# Reshaping a nanobody against a bacterial transcriptional repressor

The target is a transcriptional repressor from Actinomycetota, and the sequence used here may be just one domain of it.

Target sequence: MPRAVPSAAVDEIIDVLRAAGERITTAKRALVSELLGSTAHVTAEELIERVQKVHPDVNKSTIYRILHSLEAHGIVEHVHLGHSAAVYHLSGKTHHHLVCESCGRVQEVPEATLAAIARKLRHDFGFSANLRHFAISGHCETCG

The binder is a nanobody, a single antibody domain with three variable loops (CDR1, CDR2 and CDR3) on a supporting framework. Its residues are numbered sequentially rather than by an antibody scheme.

Starting nanobody: EVQLVESGGGLVQAGGSLRLSCVASGIDIERAALAWYRQPPGNERDWVATIIGRLTGYADSVKGRFTVSRDNAKNTLYLQMNSLEPEDTATYYCWDLVRKIWGQGTLVTVSS

The two are predicted to dock like this:
Amino acid sequence: MPRAVPSAAVDEIIDVLRAAGERITTAKRALVSELLGSTAHVTAEELIERVQKVHPDVNKSTIYRILHSLEAHGIVEHVHLGHSAAVYHLSGKTHHHLVCESCGRVQEVPEATLAAIARKLRHDFGFSANLRHFAISGHCETCG
Amino acid sequence: EVQLVESGGGLVQAGGSLRLSCVASGIDIERAALAWYRQPPGNERDWVATIIGRLTGYADSVKGRFTVSRDNAKNTLYLQMNSLEPEDTATYYCWDLVRKIWGQGTLVTVSS
Repeated sequence: MPRAVPSAAVDEIIDVLRAAGERITTAKRALVSELLGSTAHVTAEELIERVQKVHPDVNKSTIYRILHSLEAHGIVEHVHLGHSAAVYHLSGKTHHHLVCESCGRVQEVPEATLAAIARKLRHDFGFSANLRHFAISGHCETCG
Repeated sequence: EVQLVESGGGLVQAGGSLRLSCVASGIDIERAALAWYRQPPGNERDWVATIIGRLTGYADSVKGRFTVSRDNAKNTLYLQMNSLEPEDTATYYCWDLVRKIWGQGTLVTVSS
């Protein structure tokens, strides 16, 4: 079976929000579209820029209100990476990071790697690790 | 690697019920954004239901008859289908909205 992306992916999330009693605005649809299309973590400033490029009349406070609403529903999450601004993503994206103490570079850890770590902890220590959200500090190859 | 594996399809009489399962591996179902789609014979895939965060949503054609839910202990997404109609005949697919991954599908046939 082909691995086609549904043409209505944005509409799925919008329909879920509408069922929850949310008013659906142009700004809200645009923000959901940017979040769904994003392959990486994005800051609120980046989201504001991207939405305003298509809809210049949408102000910053509107974007922050929408982000707050989406977080309250559990659809969006944010994380602080060191001293940087919060980054946002759709729920279910991996939040596991390696942070270089020297240069501040951030690298995401694949879920398969986390599964291997969890298995090792369980095998060696009988510990059932909860590896949902964490950052591991260290030194990247360049700084090492 | 991330995989979604559907099961529970089969032949059922109109008015009957069936529960589909989508077992996930490589992801945490509790936090995943997941949907059910279906593809009737000779047609395109149609959205059925989505679960994301604390919210669920359903296509109009299945509201009140179908329920999507999670079992975190089994890392499984369910679709409970009640009051089945011949028009519900389709291959049902599990879909991860964030990772853009489909399962293999499970066939449901509703006889009159």

The site takes in the target's N-terminal tail and the helix that follows it, including E12, I13, V16 and A20. Alongside lie a helix end and loop around H73 and I75, the stretch from L90 to T94, and R132. Every structure and outcome here is a computational prediction, and none comes from an assay.

Each mutant is made from, and compared with, the working design, meaning the best one up to that point. Substitutions are always in the nanobody.

## E30->S

Would E30->S disrupt binding to the target? No, predicted binding looks undisturbed.

In CDR1, E30 forms a salt bridge with the target's R132. Serine is short and uncharged, and it finds no lasting partner. Since the loss costs so little, the bridge probably contributes little, as is common when water can satisfy both charges. The starting sequence remains the working design.

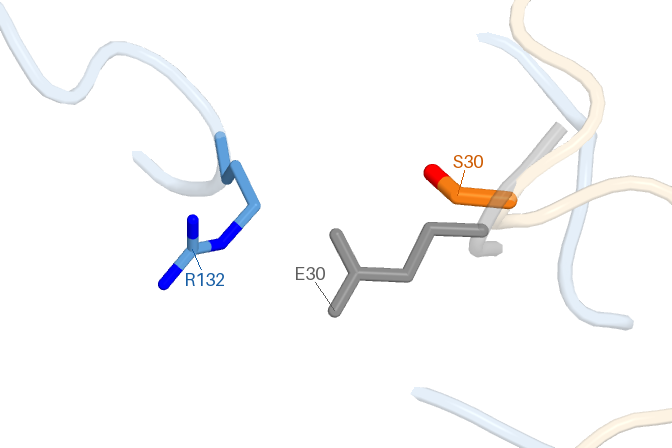
E30->S beside the target's R132, with the old side chain in gray, the new one in orange and target residues in blue. Throughout, dashed lines are the polar contacts of just the one model drawn; a bond that most other predictions lack is treated as absent in the text.

## E30->D

Is E30->D deleterious to binding? No, it is predicted to be neutral.

Aspartate keeps the negative charge but is one carbon shorter, and it does not sustain the bridge to the target's R132. Together with serine, this suggests that the pairing is dispensable. With nothing gained, E30 stays.

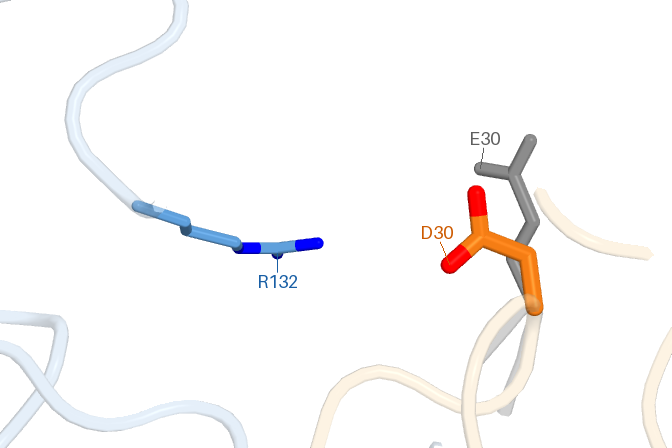
E30->D near the target's R132.

## T50->Q

How does binding shift, if at all, with T50->Q? In the prediction it shifts sharply downward.

T50, in CDR2, hydrogen-bonds to the target's E12 and rests against V16. The glutamine mutant cannot be placed on the target reliably, so its contacts are unknown. Glutamine can form hydrogen bonds too, but it is longer, and it may not fit so close to the helix. Threonine is retained.

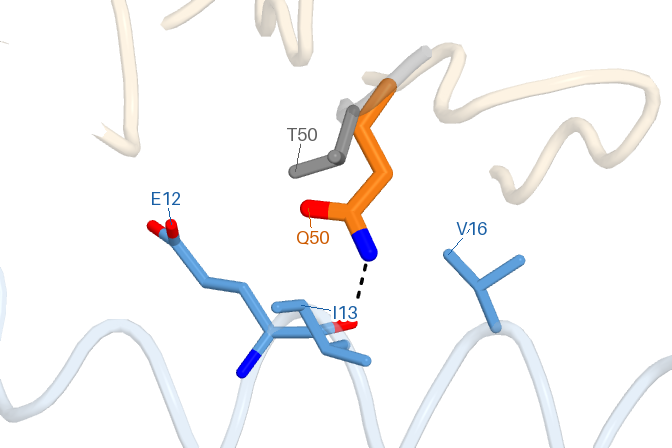
T50->Q with the target's E12, I13 and V16.

## V98->I and K100->R

Which direction does binding move with V98->I and K100->R? Upward, according to the model.

Both positions are in CDR3. V98 lies against the target's L90 and K93, while the larger isoleucine here contacts only L90. K100 hydrogen-bonds to the backbone of the target's L36, whereas arginine bonds to the backbone of P6.

The changes spread. The nanobody's Y37, D46 and I52 pick up contacts with the target's V5, P2 and V16, respectively, while W47 loses its contact with E12 and T50 its hydrogen bond to it. A closer hold on the target's tail may explain the gain, but this mutant cannot divide the credit between its substitutions. Both enter the working design.

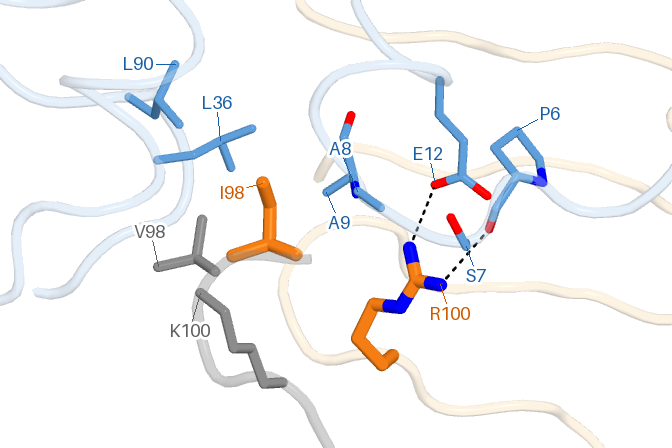
V98->I and K100->R among the target's P6, S7, A8, A9, E12, L36 and L90.

## G57->V

Weaker or stronger: the nanobody with G57->V? Stronger, by prediction.

Lacking a side chain, G57 in CDR2 only grazes the target's A19. Valine settles against both V16 and A19. The likely benefit is that it fills an empty space and shields more of the helix's nonpolar face from water. V57 is carried forward.

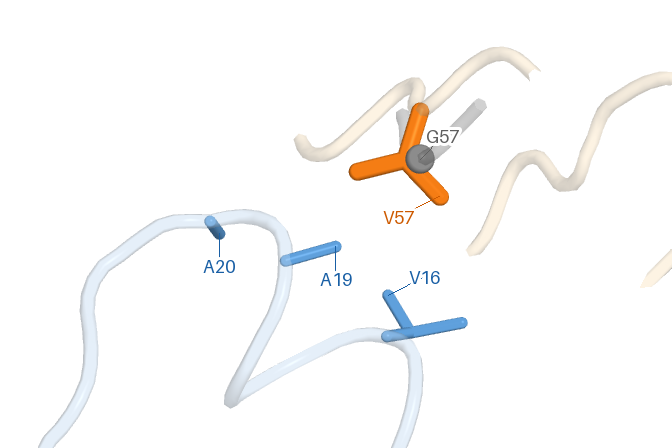
G57->V against the target's V16, A19 and A20.

## A32->H and L55->F

Does the mutant with A32->H and L55->F bind less well than the working design? Yes, it is expected to bind far less well.

In CDR1, alanine and histidine at position 32 both just brush the target's G92. In CDR2, L55 nestles among the target's V16, A20 and H73. Phenylalanine keeps A20 and H73, but trades V16 for L17 and I75. Meanwhile the nanobody's R31 loses contact with the target's S91, and R54 loses both its packing and its backbone hydrogen bond with H73.

The rigid ring may push CDR2 out of position, although the histidine could also be responsible. Neither substitution is kept.

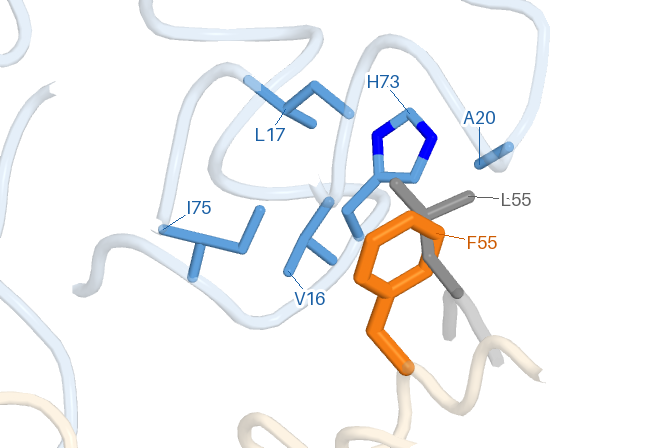
L55->F among the target's V16, L17, A20, H73 and I75.

## W95->Y and I98->S

Would W95->Y with I98->S disrupt binding? Yes, the model predicts severe disruption.

In the current working design, W95 of CDR3 contacts the target's V5 and hydrogen-bonds to E12, and I98 now reaches L36, L90, G92 and K93. The mutant yields no dependable bound arrangement. Tyrosine offers a smaller ring with a differently placed donor, and serine gives up most of isoleucine's nonpolar surface. Either could undermine the loop's fit, and both are set aside.

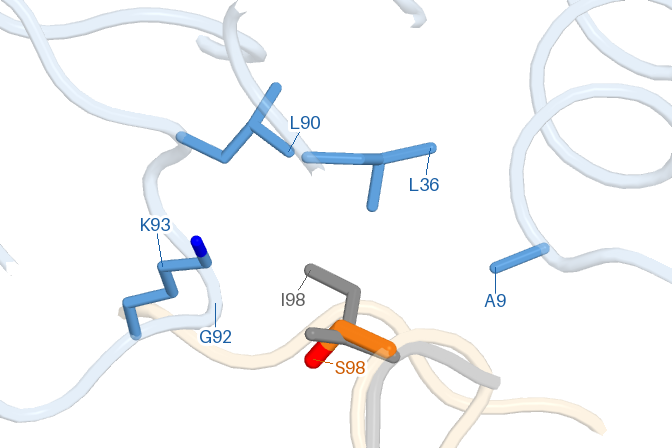
I98->S, with the mutant laid onto the earlier design's pose, near the target's A9, L36, L90, G92 and K93.

## R54->Y

Is R54->Y deleterious to binding? No, it comes out neutral in the prediction.

R54, in CDR2, hydrogen-bonds to the backbone of the target's A72, leans on H73, and makes a backbone-to-backbone hydrogen bond with H73. Tyrosine drops the bond to A72 but lies along A72, H73 and G74, and the backbone bond survives. The nanobody's R31 also loses contact with the target's S91. The new packing may offset these losses, or the side chain may simply matter little. R54 stays.

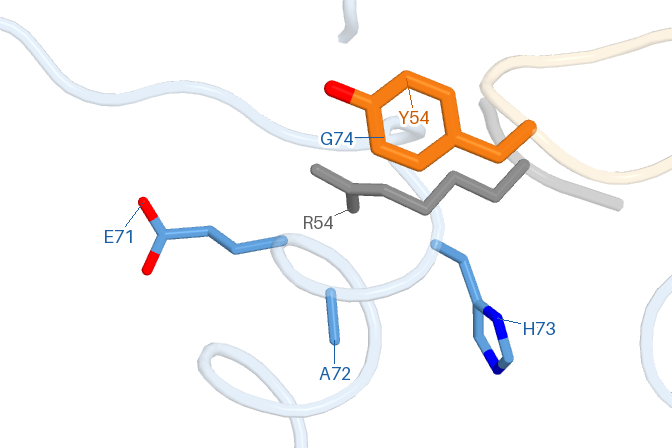
R54->Y beside the target's E71, A72, H73 and G74.

## I27->T and D28->N

What shift in binding, if any, comes with I27->T and D28->N? The computed binding hardly shifts.

Neither isoleucine nor threonine at position 27 holds a persistent contact with the target. D28, which began with a salt bridge to the target's R132, only skims it in this working design, and asparagine skims R132 and E111. With such light contact, this part of CDR1 apparently tolerates changes in polarity and charge. The working design is unchanged.

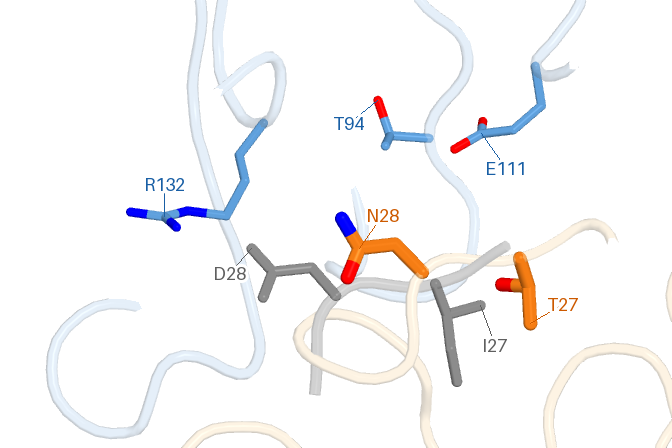
D28->N and I27->T near the target's T94, E111 and R132.

## I52->L

Which way does binding move with I52->L? The prediction moves upward.

In CDR2, I52 sits against the target's I13, V16 and I75, and leucine meets the very same residues, so the contacts alone do not explain the gain. The two side chains are isomers, with leucine branching one carbon farther from the backbone, and that shape may suit this nonpolar patch better. L52 joins the working design.

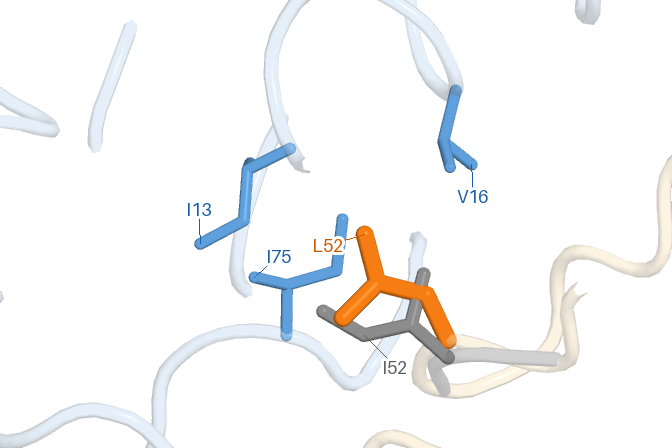
I52->L against the target's I13, V16 and I75.

## G53->A and L97->F

Weaker or stronger: the nanobody with G53->A and L97->F? Much weaker, the model says.

G53 in CDR2 lightly touches the target's H73, G74 and I75, and alanine presses against G74 and I75. In CDR3, phenylalanine contacts the target's E12 and I13, just as L97 does. Elsewhere, the nanobody's D46 loses its hydrogen bond to the backbone of the target's R3, and I98 comes away from G92 and K93.

Both substitutions add bulk where the surfaces already meet, so either might pry the neighboring contacts apart. Neither is adopted.

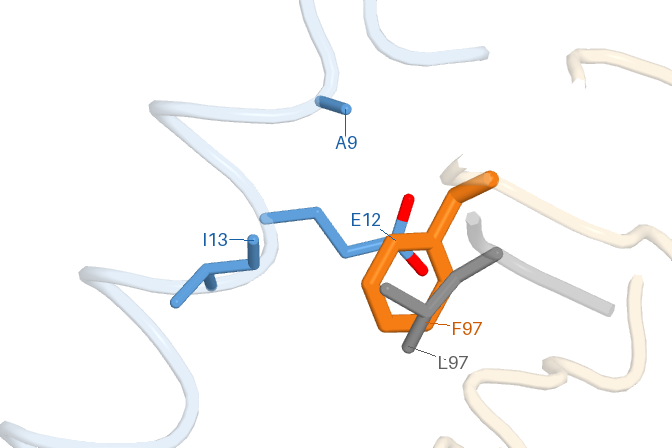
L97->F with the target's A9, E12 and I13.

## L52->I and I98->V

Does the mutant with L52->I and I98->V bind less well than the working design? Yes, it is predicted to bind less well.

Both positions return to their starting residues. Position 52 keeps the same partners, but valine at 98 holds only the target's L36, giving up L90, G92 and K93. The nanobody's V57 also loses the target's A20, while D28 regains its salt bridge with R132.

The earlier single substitution already favors leucine at 52, so its removal could account for the decline. The shorter reach of valine may add to it, but that is unproven. L52 and I98 remain.

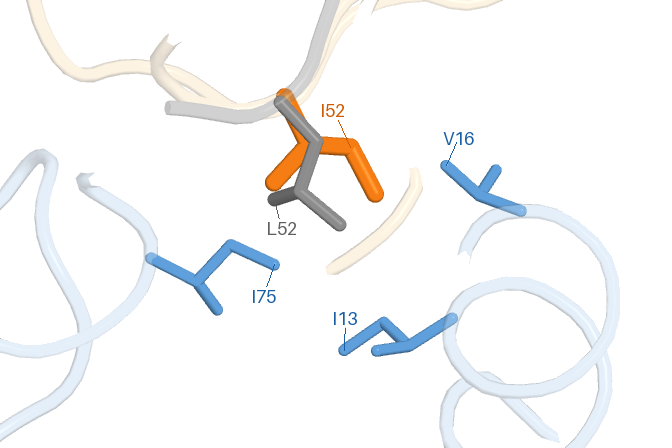
L52->I with the target's I13, V16 and I75.

## L55->A

Would L55->A disrupt binding? Yes, predicted binding is badly disrupted.

Where L55 fits against the target's V16, A20 and H73, alanine scarcely reaches A20. Other contacts go too: the nanobody's D46 and R54 lose hydrogen bonds to the backbone of the target's R3 and E71, respectively, and L97 parts from I13.

This substitution stands alone, so the loss traces to position 55. Leucine seems to act as an anchor that holds its neighbors in place, and it is kept.

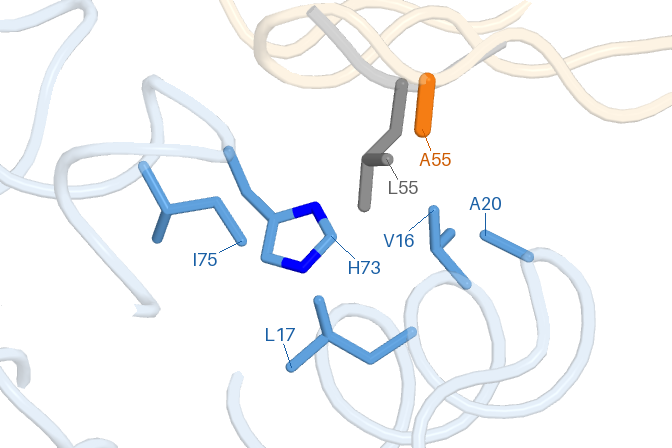
L55->A among the target's V16, L17, A20, H73 and I75.

## L52->D

Is L52->D deleterious to binding? Yes, strongly so in the prediction.

L52 lies against the target's I13, V16 and I75, and with aspartate there the model finds no convincing complex. A carboxylate would have to shed its water to enter a patch with no compensating charge or polar side chain. Position 52 thus appears to need nonpolar chemistry, with shape deciding between leucine and isoleucine. L52 stays.

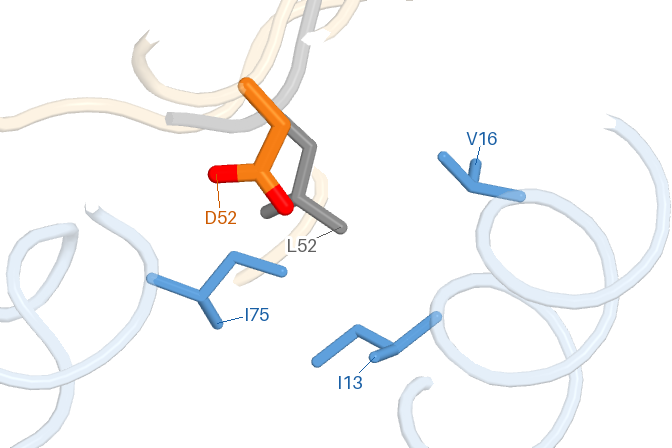
L52->D, with the mutant laid onto the earlier design's pose, beside the target's I13, V16 and I75.

## L52->I and R100->K

How does binding shift, if it does, with L52->I and R100->K? It is computed to shift steeply downward.

Isoleucine again keeps the partners of L52. In the working design, R100 hydrogen-bonds to the backbone of the target's P6 and S7, rests on A8 and forms a salt bridge with E12. Lysine maintains none of this. The nanobody's D46, W95 and I98 also lose their links to the target's R3, V5 and L36, respectively.

The drop is larger than the difference between leucine and isoleucine alone, which suggests that R100 matters. Its broad guanidinium group can engage several acceptors at once, in a way lysine's amine may be unable to match. The mutant is discarded.

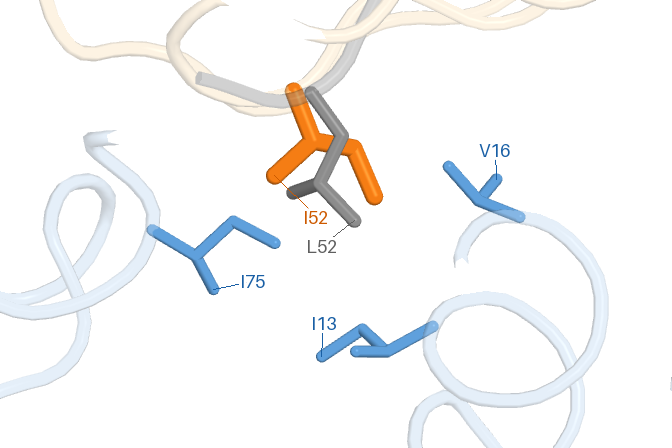
L52->I beside the target's I13, V16 and I75.

## R54->K

Which direction does binding move with R54->K? Nowhere much; the prediction stays flat.

R54 now hydrogen-bonds to the backbone of the target's E71 and A72. Lysine forgoes those bonds but, like tyrosine, preserves the packing and the backbone-to-backbone bond with H73. What all three residues share is probably what counts. R54 is retained.

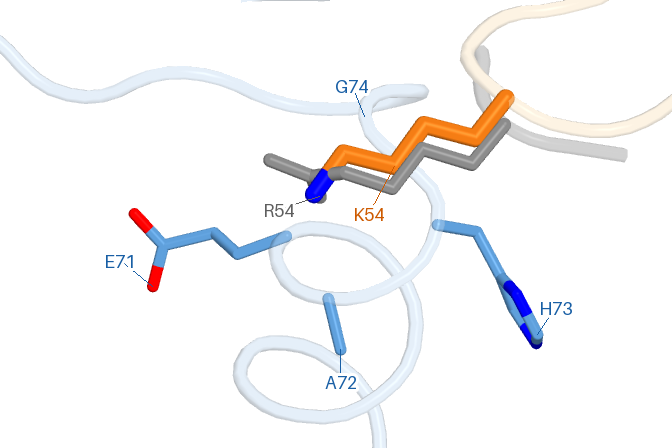
R54->K beside the target's E71, A72, H73 and G74.

## G26->D

Weaker or stronger: the nanobody with G26->D? Neither, as modelled.

G26 in CDR1 has no regular contact with the target, and aspartate makes only a glancing one with the target's E111. The like charges are presumably too exposed or too far apart to matter. G26 stays.

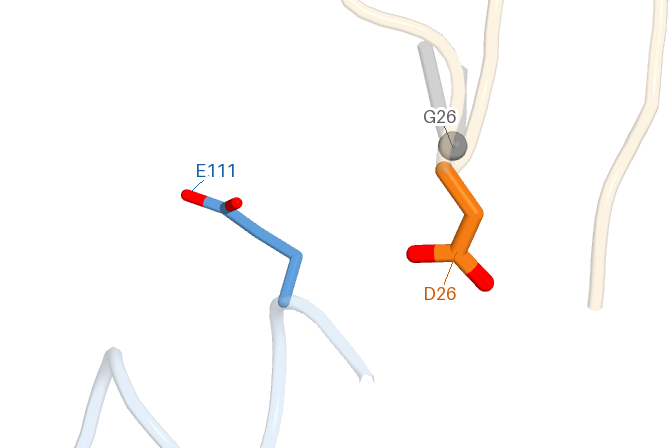
G26->D near the target's E111.

## The resulting design

The best design overall carries I52->L, G57->V, V98->I and K100->R. It is predicted to bind far better than the starting nanobody, and its interface is modelled with confidence.

Final nanobody: EVQLVESGGGLVQAGGSLRLSCVASGIDIERAALAWYRQPPGNERDWVATILGRLTVYADSVKGRFTVSRDNAKNTLYLQMNSLEPEDTATYYCWDLIRRIWGQGTLVTVSS

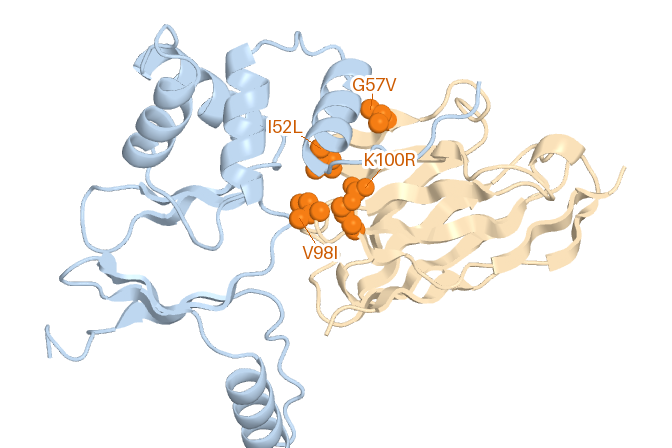
The whole final complex, with the target in pale blue, the nanobody in pale orange and the side chains that differ from the start as orange spheres.

## What this target wants from a binder

The predictions favor close-fitting aliphatic side chains over the target's I13, V16, A19, A20, H73 and I75. The clearest evidence is in CDR2: leucine at 52, leucine at 55 and valine at 57, with compact threonine at 50.

In CDR3 they favor arginine at 100, linking the target's P6 and S7 backbone with E12. W95, L97 and I98 supply the surrounding packing, although all of these CDR3 preferences rest on paired substitutions. The framework's Y37, D46, W47 and W102 also contact the target's tail, but are untested.

Position 54 accepts arginine, lysine or tyrosine, each keeping the backbone bond to the target's H73. CDR1 positions 26, 27, 28 and 30 tolerate the changes tried, and salt bridges to the target's R132 seem optional.

The predictions argue against a negative charge at 52, alanine at 55 and glutamine at 50. They also counsel caution about adding bulk where the surfaces already meet, as in the mutants with phenylalanine at 55 or 97.